Minibinder edits against a Flavobacteriales DUF4168 domain-containing protein

Target, DUF4168 domain-containing protein: MLKSEKVKRVFLFVALLGTFGLFAQETSISDAELTNFATAYQKLQIQNQVTQQNMMKVIEDEGIGVERFSEIQQASMDPNKEIDATDKEKELHKKALAKLEKMQPELEKEINEQITSTGMTMEQFESLAKAIQQDPSLQKRLQAIIVKSQG

Starting binder: SDIIIEIAEELFEAGFINILAKARGKKKRLNVLTLFLSYYVKVQKALKEAKDPEEYYKKVLEILKEFLEKMEKIIEED

Computed backbone of the complex, before any changes:
């Protein structure tokens, strides 16, 4: 599979920094902390794939289709857009959305566990993510750790 | 090439993971997840419609930019 010689997860994380970037502050962050962060990040990527598959299945099982659900949901989140849907489509969207909402407490728990299982708190993960986003030297260290771990 | 397609898809997922980690609370998380699904559908449509990998990459970058702008608004609303 496309491991270390092609697109790296760290490379993509670094590419996003220009979108969210503020100027970095120097921090004292150990290689152990960066390793824990890399592990948590990789677990979150896997969890996201599972979550998206589960969400799509819930939506399809309600009979509306993922593309149509997405159109209605996006319009509902924008006060400047009218929702162009039949009464039946609105009903199906509402039922699917209610089921997705019921998934959120367990999903929140799973995300927390993916991060805290590495020994980090949620606050530490967020702080590390922010520091790495702002510091090219941390980005290079993280990239080296991930490449070495993938072997 | 396959590399350009992989880069586009990894950029989109990486942007989402950063936003997901920031989304606290049931309502905000639901909004982030459902909006991501909306843009994931757009990315899949771009894959089917693009005539070559470079066009796909350009479409995904535009999709990602719009996605990130809307996600920042959701995150900042608290």
């Amino acid at each position: 599979m496309l491991k270390s010689e092609k697109v790296k997860r760290v490379f993509l994380f670094v590419a996003l920094l220009g979108t969210f970037g503020l100027f970095a502050q120097e921090t004292s962050i150990s290689d152990a902390e960066l390793t824990n962060f890399a592990t948590a990040y990789q677990k979150l990527q896997i969890q996201n794939q599972v979550t998206q598959q589960n969400m799509m299945k819930v939506i399809e099982d309600e009979g509306i289709g993922v593309e149509r659900f997405s159109e209605i949901q996006q319009a509902s989140m924008d006060p400047n857009k009218e929702i162009d849907a039949t009464d039946k489509e609105k009903e199906l969207h509402k039922k699917a959305l209610a089921k997705l909402e019921k998934m959120q407490p367990e999903l929140e728990k799973e995300i927390n566990e993916q991060i805290t299982s590495t020994g980090m708190t949620m606050e530490q993960f967020e702080s590390l993510a922010k520091a790495i986003q702002q510091d090219p030297s941390l980005q290079k260290r993280l990239q080296a750790i991930i490449v070495k771990s993938q072997g | 090439s396959d590399i350009i397609i992989e880069i586009a898809e990894e950029l989109f997922e990486a942007g989402f993971i950063n936003i997901l980690a920031k989304a606290r609370g049931k309502k905000k998380r639901l909004n982030v997840l459902t909006l991501f699904l909306s843009y994931y559908v757009k990315v899949q449509k771009a894959l089917k419609e693009a005539k070559d990998p470079e066009e796909y990459y350009k479409k995904v970058l535009e999709i990602l930019k719009e996605f990130l702008e809307k996600m920042e608004k959701i995150i900042e609303e608290d």

All structures and binding changes described here were computed, and none was checked by experiment.

The first variant carried I17W. Ile17, in the binder's first helix, had rested on target Tyr41, Leu44 and Gln45. The variant was predicted to engage the target about as tightly as the starting design, which remained the current lead. Trp17 reached target Leu44, Asn48 and Ile111, while binder Leu20 and Arg29 lost Ile111, so the larger ring probably just traded contacts.

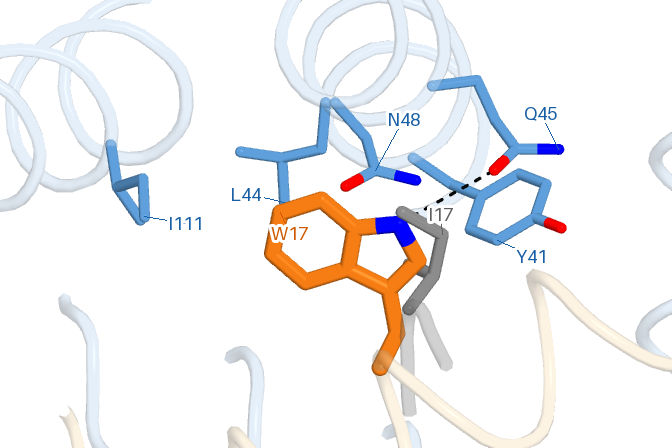
I17W near target Tyr41, Leu44, Asn48 and Ile111, with the old side chain gray, the new one orange and target residues blue. These views use one predicted model apiece and draw its polar contacts as dashes; the text goes by what most predictions agree on, which may be fewer bonds.

I7M changed a first-helix isoleucine that only grazed target Leu12. The model gave improved binding, and this variant became the current lead. Met7 settled against Leu12, plausibly because its longer, flexible chain could span the gap. Binder Arg29 also exchanged its contact with target Ile111 for a hydrogen bond to Gln104 and a salt bridge with Glu108.

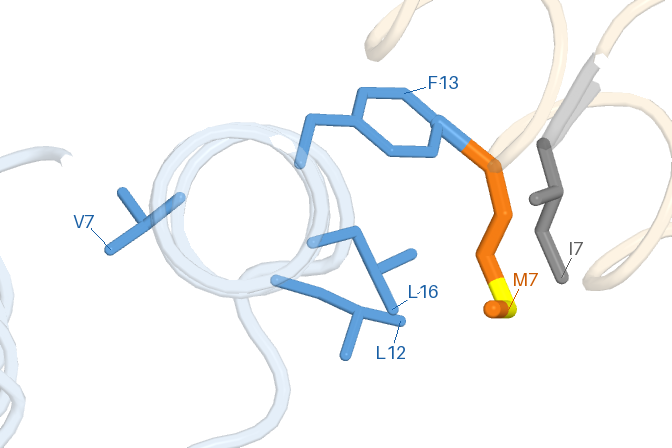
I7M with target Val7, Leu12, Phe13 and Leu16.

L35N replaced a second-helix leucine lying against target Gln74 and Met77. Compared with the current lead, it showed a large loss of predicted affinity, and no reliable pose emerged. A polar amide probably suited the methionine's surface poorly, and asparagine also tends to destabilize helices.

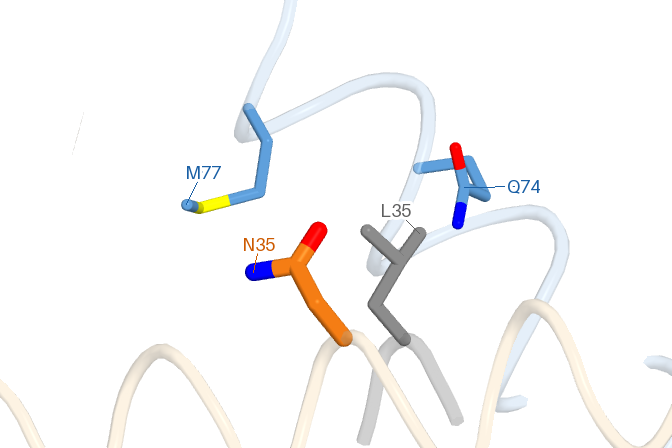
L35N with target Gln74 and Met77.

F16L, L20A and L37S came together. In the first helix, Phe16 had touched target Asn48 and Leu20 target Ile111; in the second, Leu37 had touched target Met56 and Val66. The set was expected to weaken binding severely, and its placement was uncertain. Shrinking these side chains probably stripped away hydrophobic packing, though no single edit could be blamed.

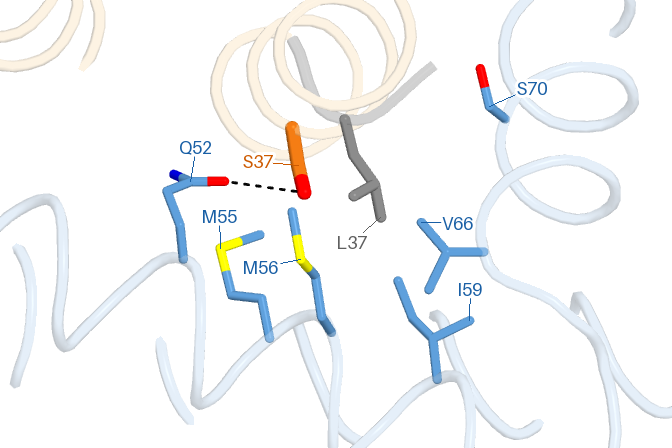
L37S with target Met55, Met56, Ile59 and Val66.

Another variant combined E10D, K26H and F36H. Binder Glu10 had formed a salt bridge with target Arg9 and a hydrogen bond to Gln45, while second-helix Lys26 and Phe36 had leaned on target Gln104 and Gln52, respectively. The predicted effect on affinity was negligible, and the edits were not kept. Asp10 retained the salt bridge, His26 lay on target Gln104 and Pro105 and hydrogen-bonded to Glu108, and His36 hydrogen-bonded to Gln52. Each replacement apparently did comparable work.

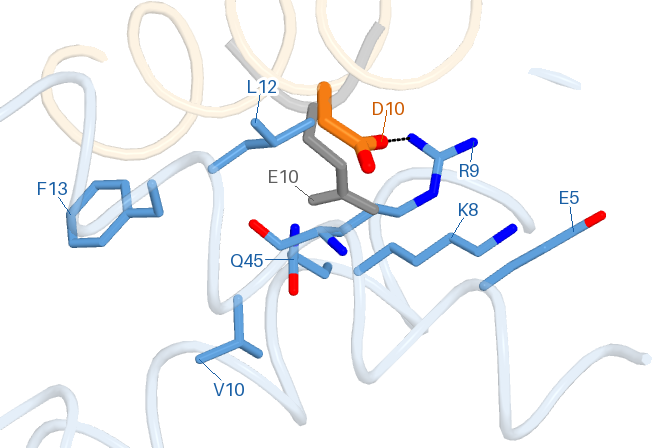
E10D with target Arg9, Leu12 and Gln45.

F36Y added a hydroxyl to the binder ring resting on target Gln52. This binder was modelled as holding the target about as tightly as the current lead, which stayed in place. Tyr36 packed against the same glutamine, and the hydroxyl found no partner, which probably explained the tie.

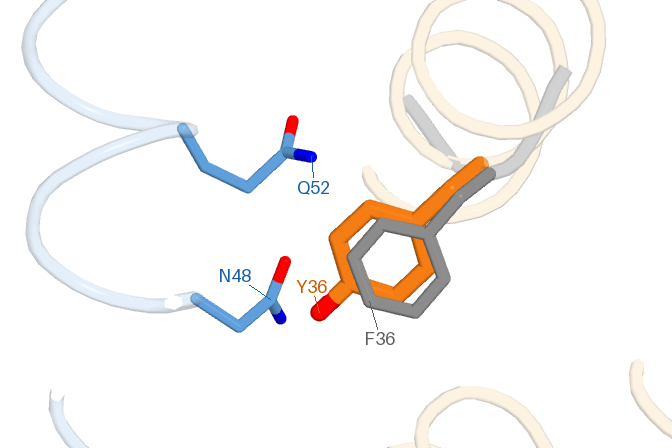
F36Y with target Asn48 and Gln52.

R29K altered a second-helix arginine that hydrogen-bonded to target Gln104, packed against Leu107 and Glu108, and formed a salt bridge with Glu108. The model indicated impaired binding and gave no dependable pose. Lysine kept the charge, so arginine's reach and broad, flat guanidinium group seemed to matter.

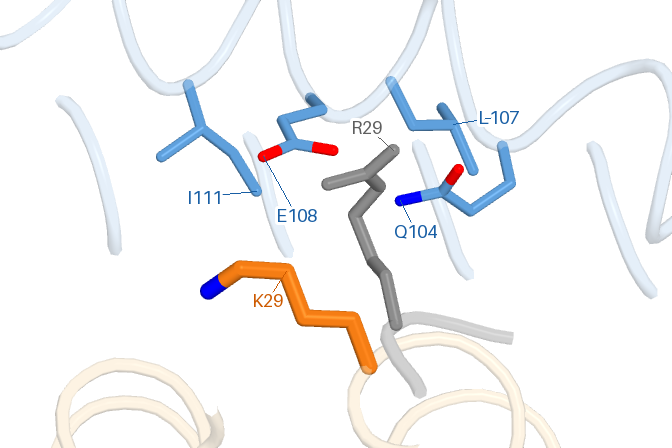
R29K with target Gln104, Leu107 and Glu108.

E13R reversed the charge of a first-helix glutamate hydrogen-bonded to target Gln45. Relative to the current lead, predicted affinity was essentially unchanged, and the edit was left behind. Arg13 merely brushed target Gln49, suggesting that neither the negative charge nor the hydrogen bond was essential.

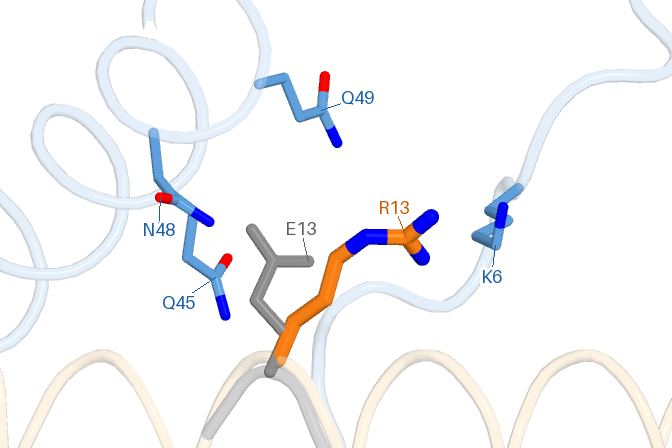
E13R with target Gln45, Asn48 and Gln49.

R24E fell in the loop after the binder's first helix, where Arg24 formed salt bridges with target Glu123 and Glu126. It was expected to leave binding much as it was, and was not retained. Glu24 made no lasting contact, and the pose shifted: binder Ala21 left target Phe125, while binder Tyr40 gained target Gln52. The salt bridges may have been worth little, or the new pose may have compensated.

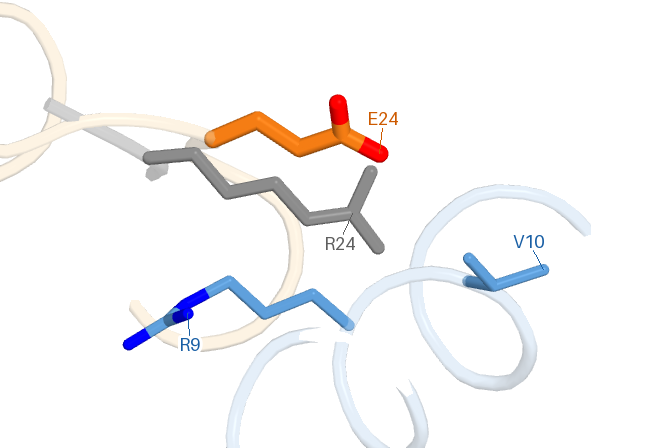
R24E with target Arg9 and Val10, the old binder laid onto the new pose.

E10A, E13D and L30K were tried as a group. Binder Glu10 had engaged target Arg9 and Gln45, and Glu13 also Gln45. Leu30, in the second helix, had nestled among target Leu97, Leu100, Glu101 and Gln104. The computed effect on affinity was strongly detrimental, with no credible pose. Placing a charge against the target's leucines was the likeliest cause, although L30K was not tested alone.

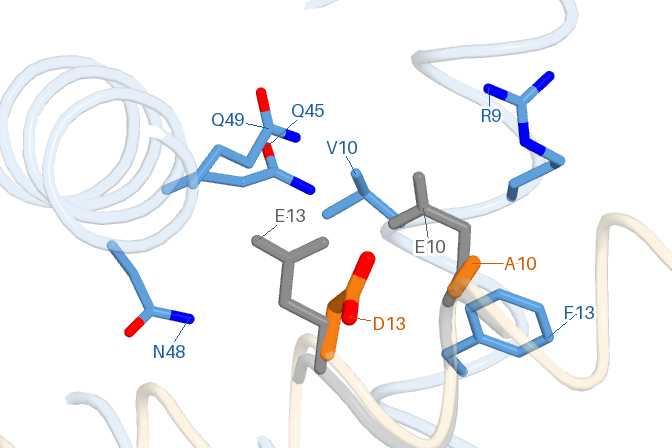
E10A and E13D with target Arg9, Gln45 and Gln49, the variant laid onto the earlier design's pose.

K26F exchanged the binder lysine lying against target Gln104. The variant was predicted to bind far less tightly than the current lead and could not be placed with confidence. Histidine had been tolerated here alongside other edits, so the trouble was probably less the ring than its lack of polarity near target Gln104 and Glu108.

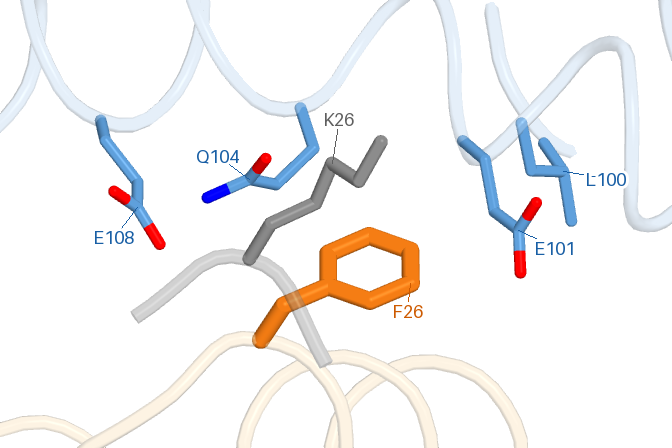
K26F with target Glu101, Gln104 and Glu108.

L35W enlarged the binder side chain facing target Gln74 and Met77. The model returned severely impaired binding, without a trustworthy pose. The indole may have been too bulky for the space. Together with L35N, this suggested limits on both size and polarity.

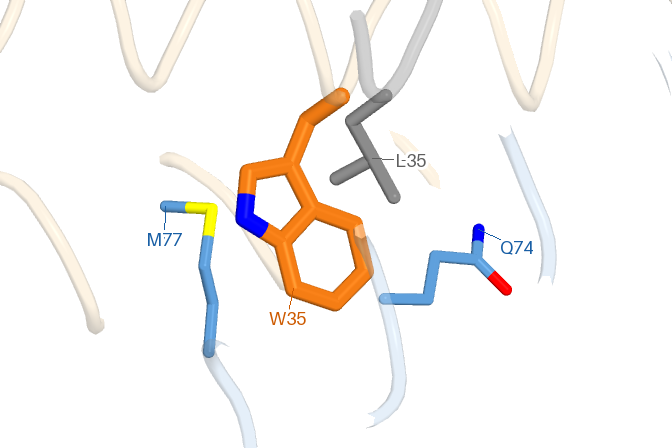
L35W with target Gln74 and Met77.

E13G removed the binder side chain that hydrogen-bonded to target Gln45. Against the current lead, it showed a loss of computed affinity. Gly13 scarcely reached target Asn48, and the pose moved, parting binder Ala21 from target Phe125 and binder Lys26 from target Gln104. Since arginine had given up the same hydrogen bond harmlessly, glycine's tendency to loosen a helix was the more likely cause.

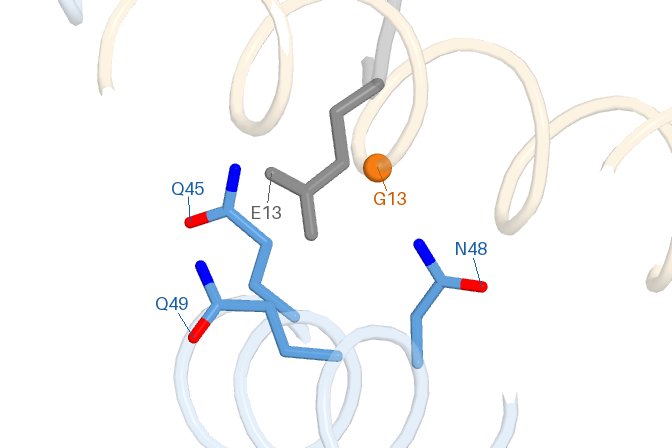
E13G with target Gln45, Asn48 and Gln49.

E6Q neutralized a first-helix glutamate sitting close to the like-charged target Glu5. It was expected to leave binding about the same, and the current lead stood. Gln6 packed against Glu5 and hydrogen-bonded to it, but the repulsion it relieved had probably been weak.

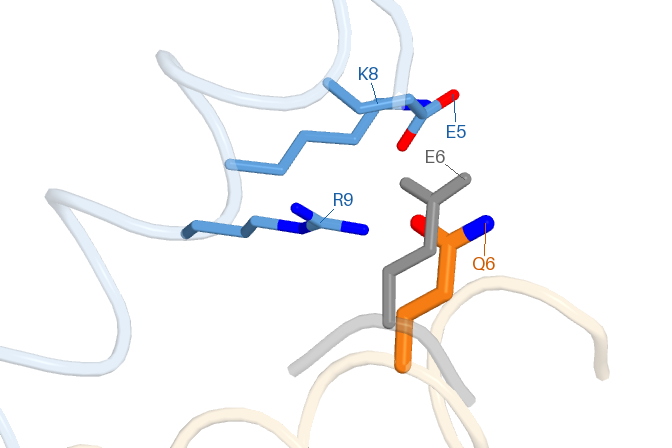
E6Q with target Glu5, Lys8 and Arg9.

A14I, A21I and F36Y were introduced together. In the first helix, Ala14 had only skimmed target Phe13 and Tyr41, and Ala21 had touched target Phe125; binder Phe36 had lain on target Gln52. The predicted effect on affinity was beneficial, and all three edits passed into the current lead. Ile14 packed against Phe13 and Tyr41, Ile21 covered Phe125 and Glu126, and Tyr36 added a hydrogen bond to target Asn48. Since F36Y alone had been neutral, better filling beside the target's aromatic rings was a plausible reason, though neither isoleucine was isolated.

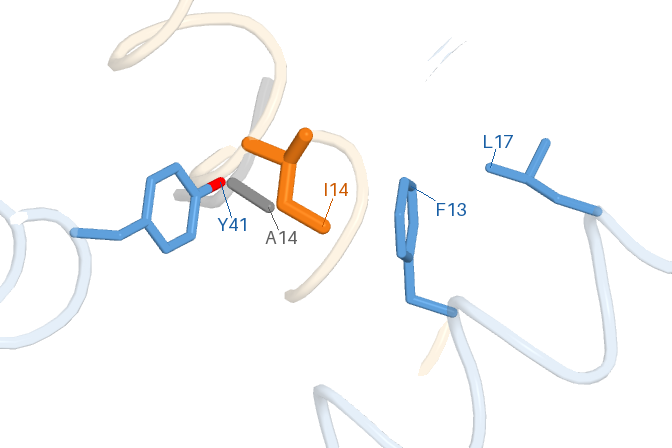
A14I with target Phe13, Leu17 and Tyr41.

E10A, L35A and V41I made up another variant. Binder Glu10 had contacted target Arg9 and the backbone of Val10, Leu35 had touched target Met77, and second-helix Val41 had touched target Glu67. The variant was predicted to bind about as tightly as the current lead and was set aside. Ala10 met target Tyr41, Ala35 kept only faint contact with Met77, and Ile41 reached target Val66. Binder Ile3 and Met7 gained target Gln143, perhaps offsetting the losses. In this setting, position 35 tolerated a small nonpolar residue.

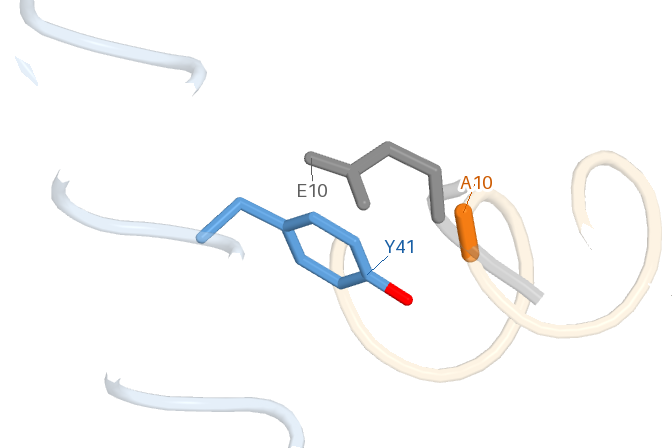
E10A with target Tyr41, the old binder laid onto the new pose.

E6Q, M7W and T34Y were also combined. Binder Glu6 had sat near target Glu5, Met7 against target Leu12 and Leu16, and second-helix Thr34 against target Phe69 and Gln73. The model gave greatly impaired binding and no convincing pose. E6Q had been harmless alone, so crowding by one or both new rings was the likely cause.

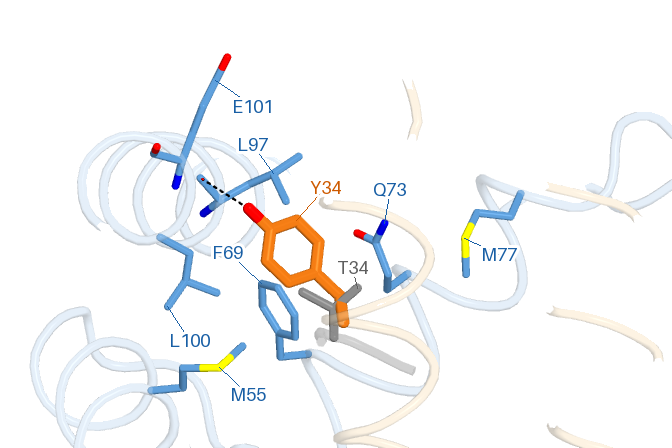
T34Y with target Met55, Phe69, Gln73 and Met77.

I17Y replaced the binder isoleucine resting on target Tyr41 and Leu44. Compared with the current lead, it showed a gain in predicted affinity and was kept. Tyr17 packed against target Leu44 and Ile111 and hydrogen-bonded to the Leu44 backbone. Tryptophan had reached both residues in the starting design without that bond or any benefit, so the hydroxyl may have made the difference. The pose also shifted, bringing binder Glu6 and Met7 to target Gln143, which could have contributed.

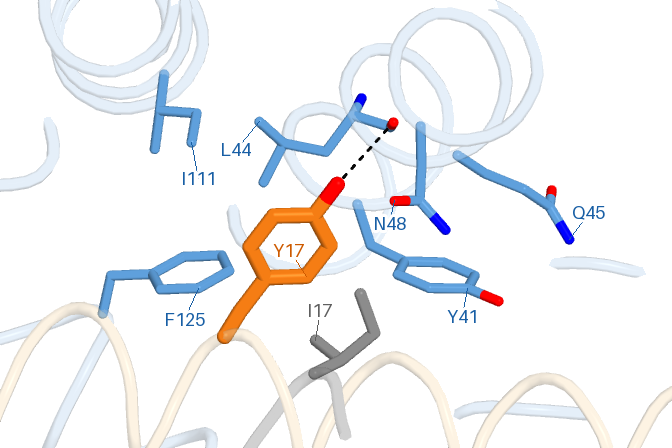
I17Y with target Tyr41, Leu44, Asn48 and Ile111.

That variant was the best overall. It carried I7M, A14I, I17Y, A21I and F36Y, had a confidently modelled interface, and was predicted to bind far better than the starting design.

Final binder: SDIIIEMAEELFEIGFYNILIKARGKKKRLNVLTLYLSYYVKVQKALKEAKDPEEYYKKVLEILKEFLEKMEKIIEED

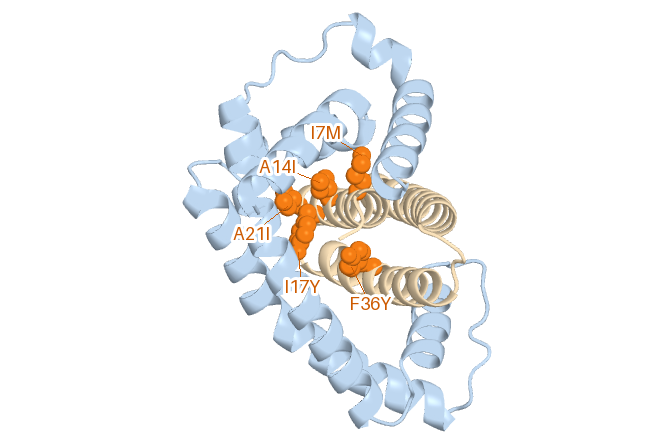
The final complex, with the target pale blue, the binder pale orange and side chains differing from the start as orange spheres.

The predictions favored a binder whose first two helices packed closely against the target's helices. On the first, they favored isoleucine at 14, against target Phe37, Tyr41 and Ala129, and at 21, against Met122, Phe125 and Glu126, although these were adopted as part of a set. Position 17 did best with tyrosine, which combined packing on target Leu44 and Ile111 with a backbone hydrogen bond. Methionine was preferred at 7, though its partner changed with the pose, ending as target Gln143.

On the second helix, the predictions favored arginine at 29 for target Glu108 and a polar residue at 26 beside target Gln104. With the evidence coming from combined edits, they also supported leucine at 30 by target Leu97, leucine at 37 by target Met55, Met56 and Val66, and a compact threonine at 34 by target Phe69 and Gln73. Position 35 suited a small or medium nonpolar side chain, and 36 accepted several kinds of ring against target Gln52. Charge at 6, 13 and 24 mattered little. The choices to avoid, by these predictions, were glycine at 13, phenylalanine at 26, lysine at 29, asparagine or tryptophan at 35, and probably polar replacements for the leucines at 30 and 37.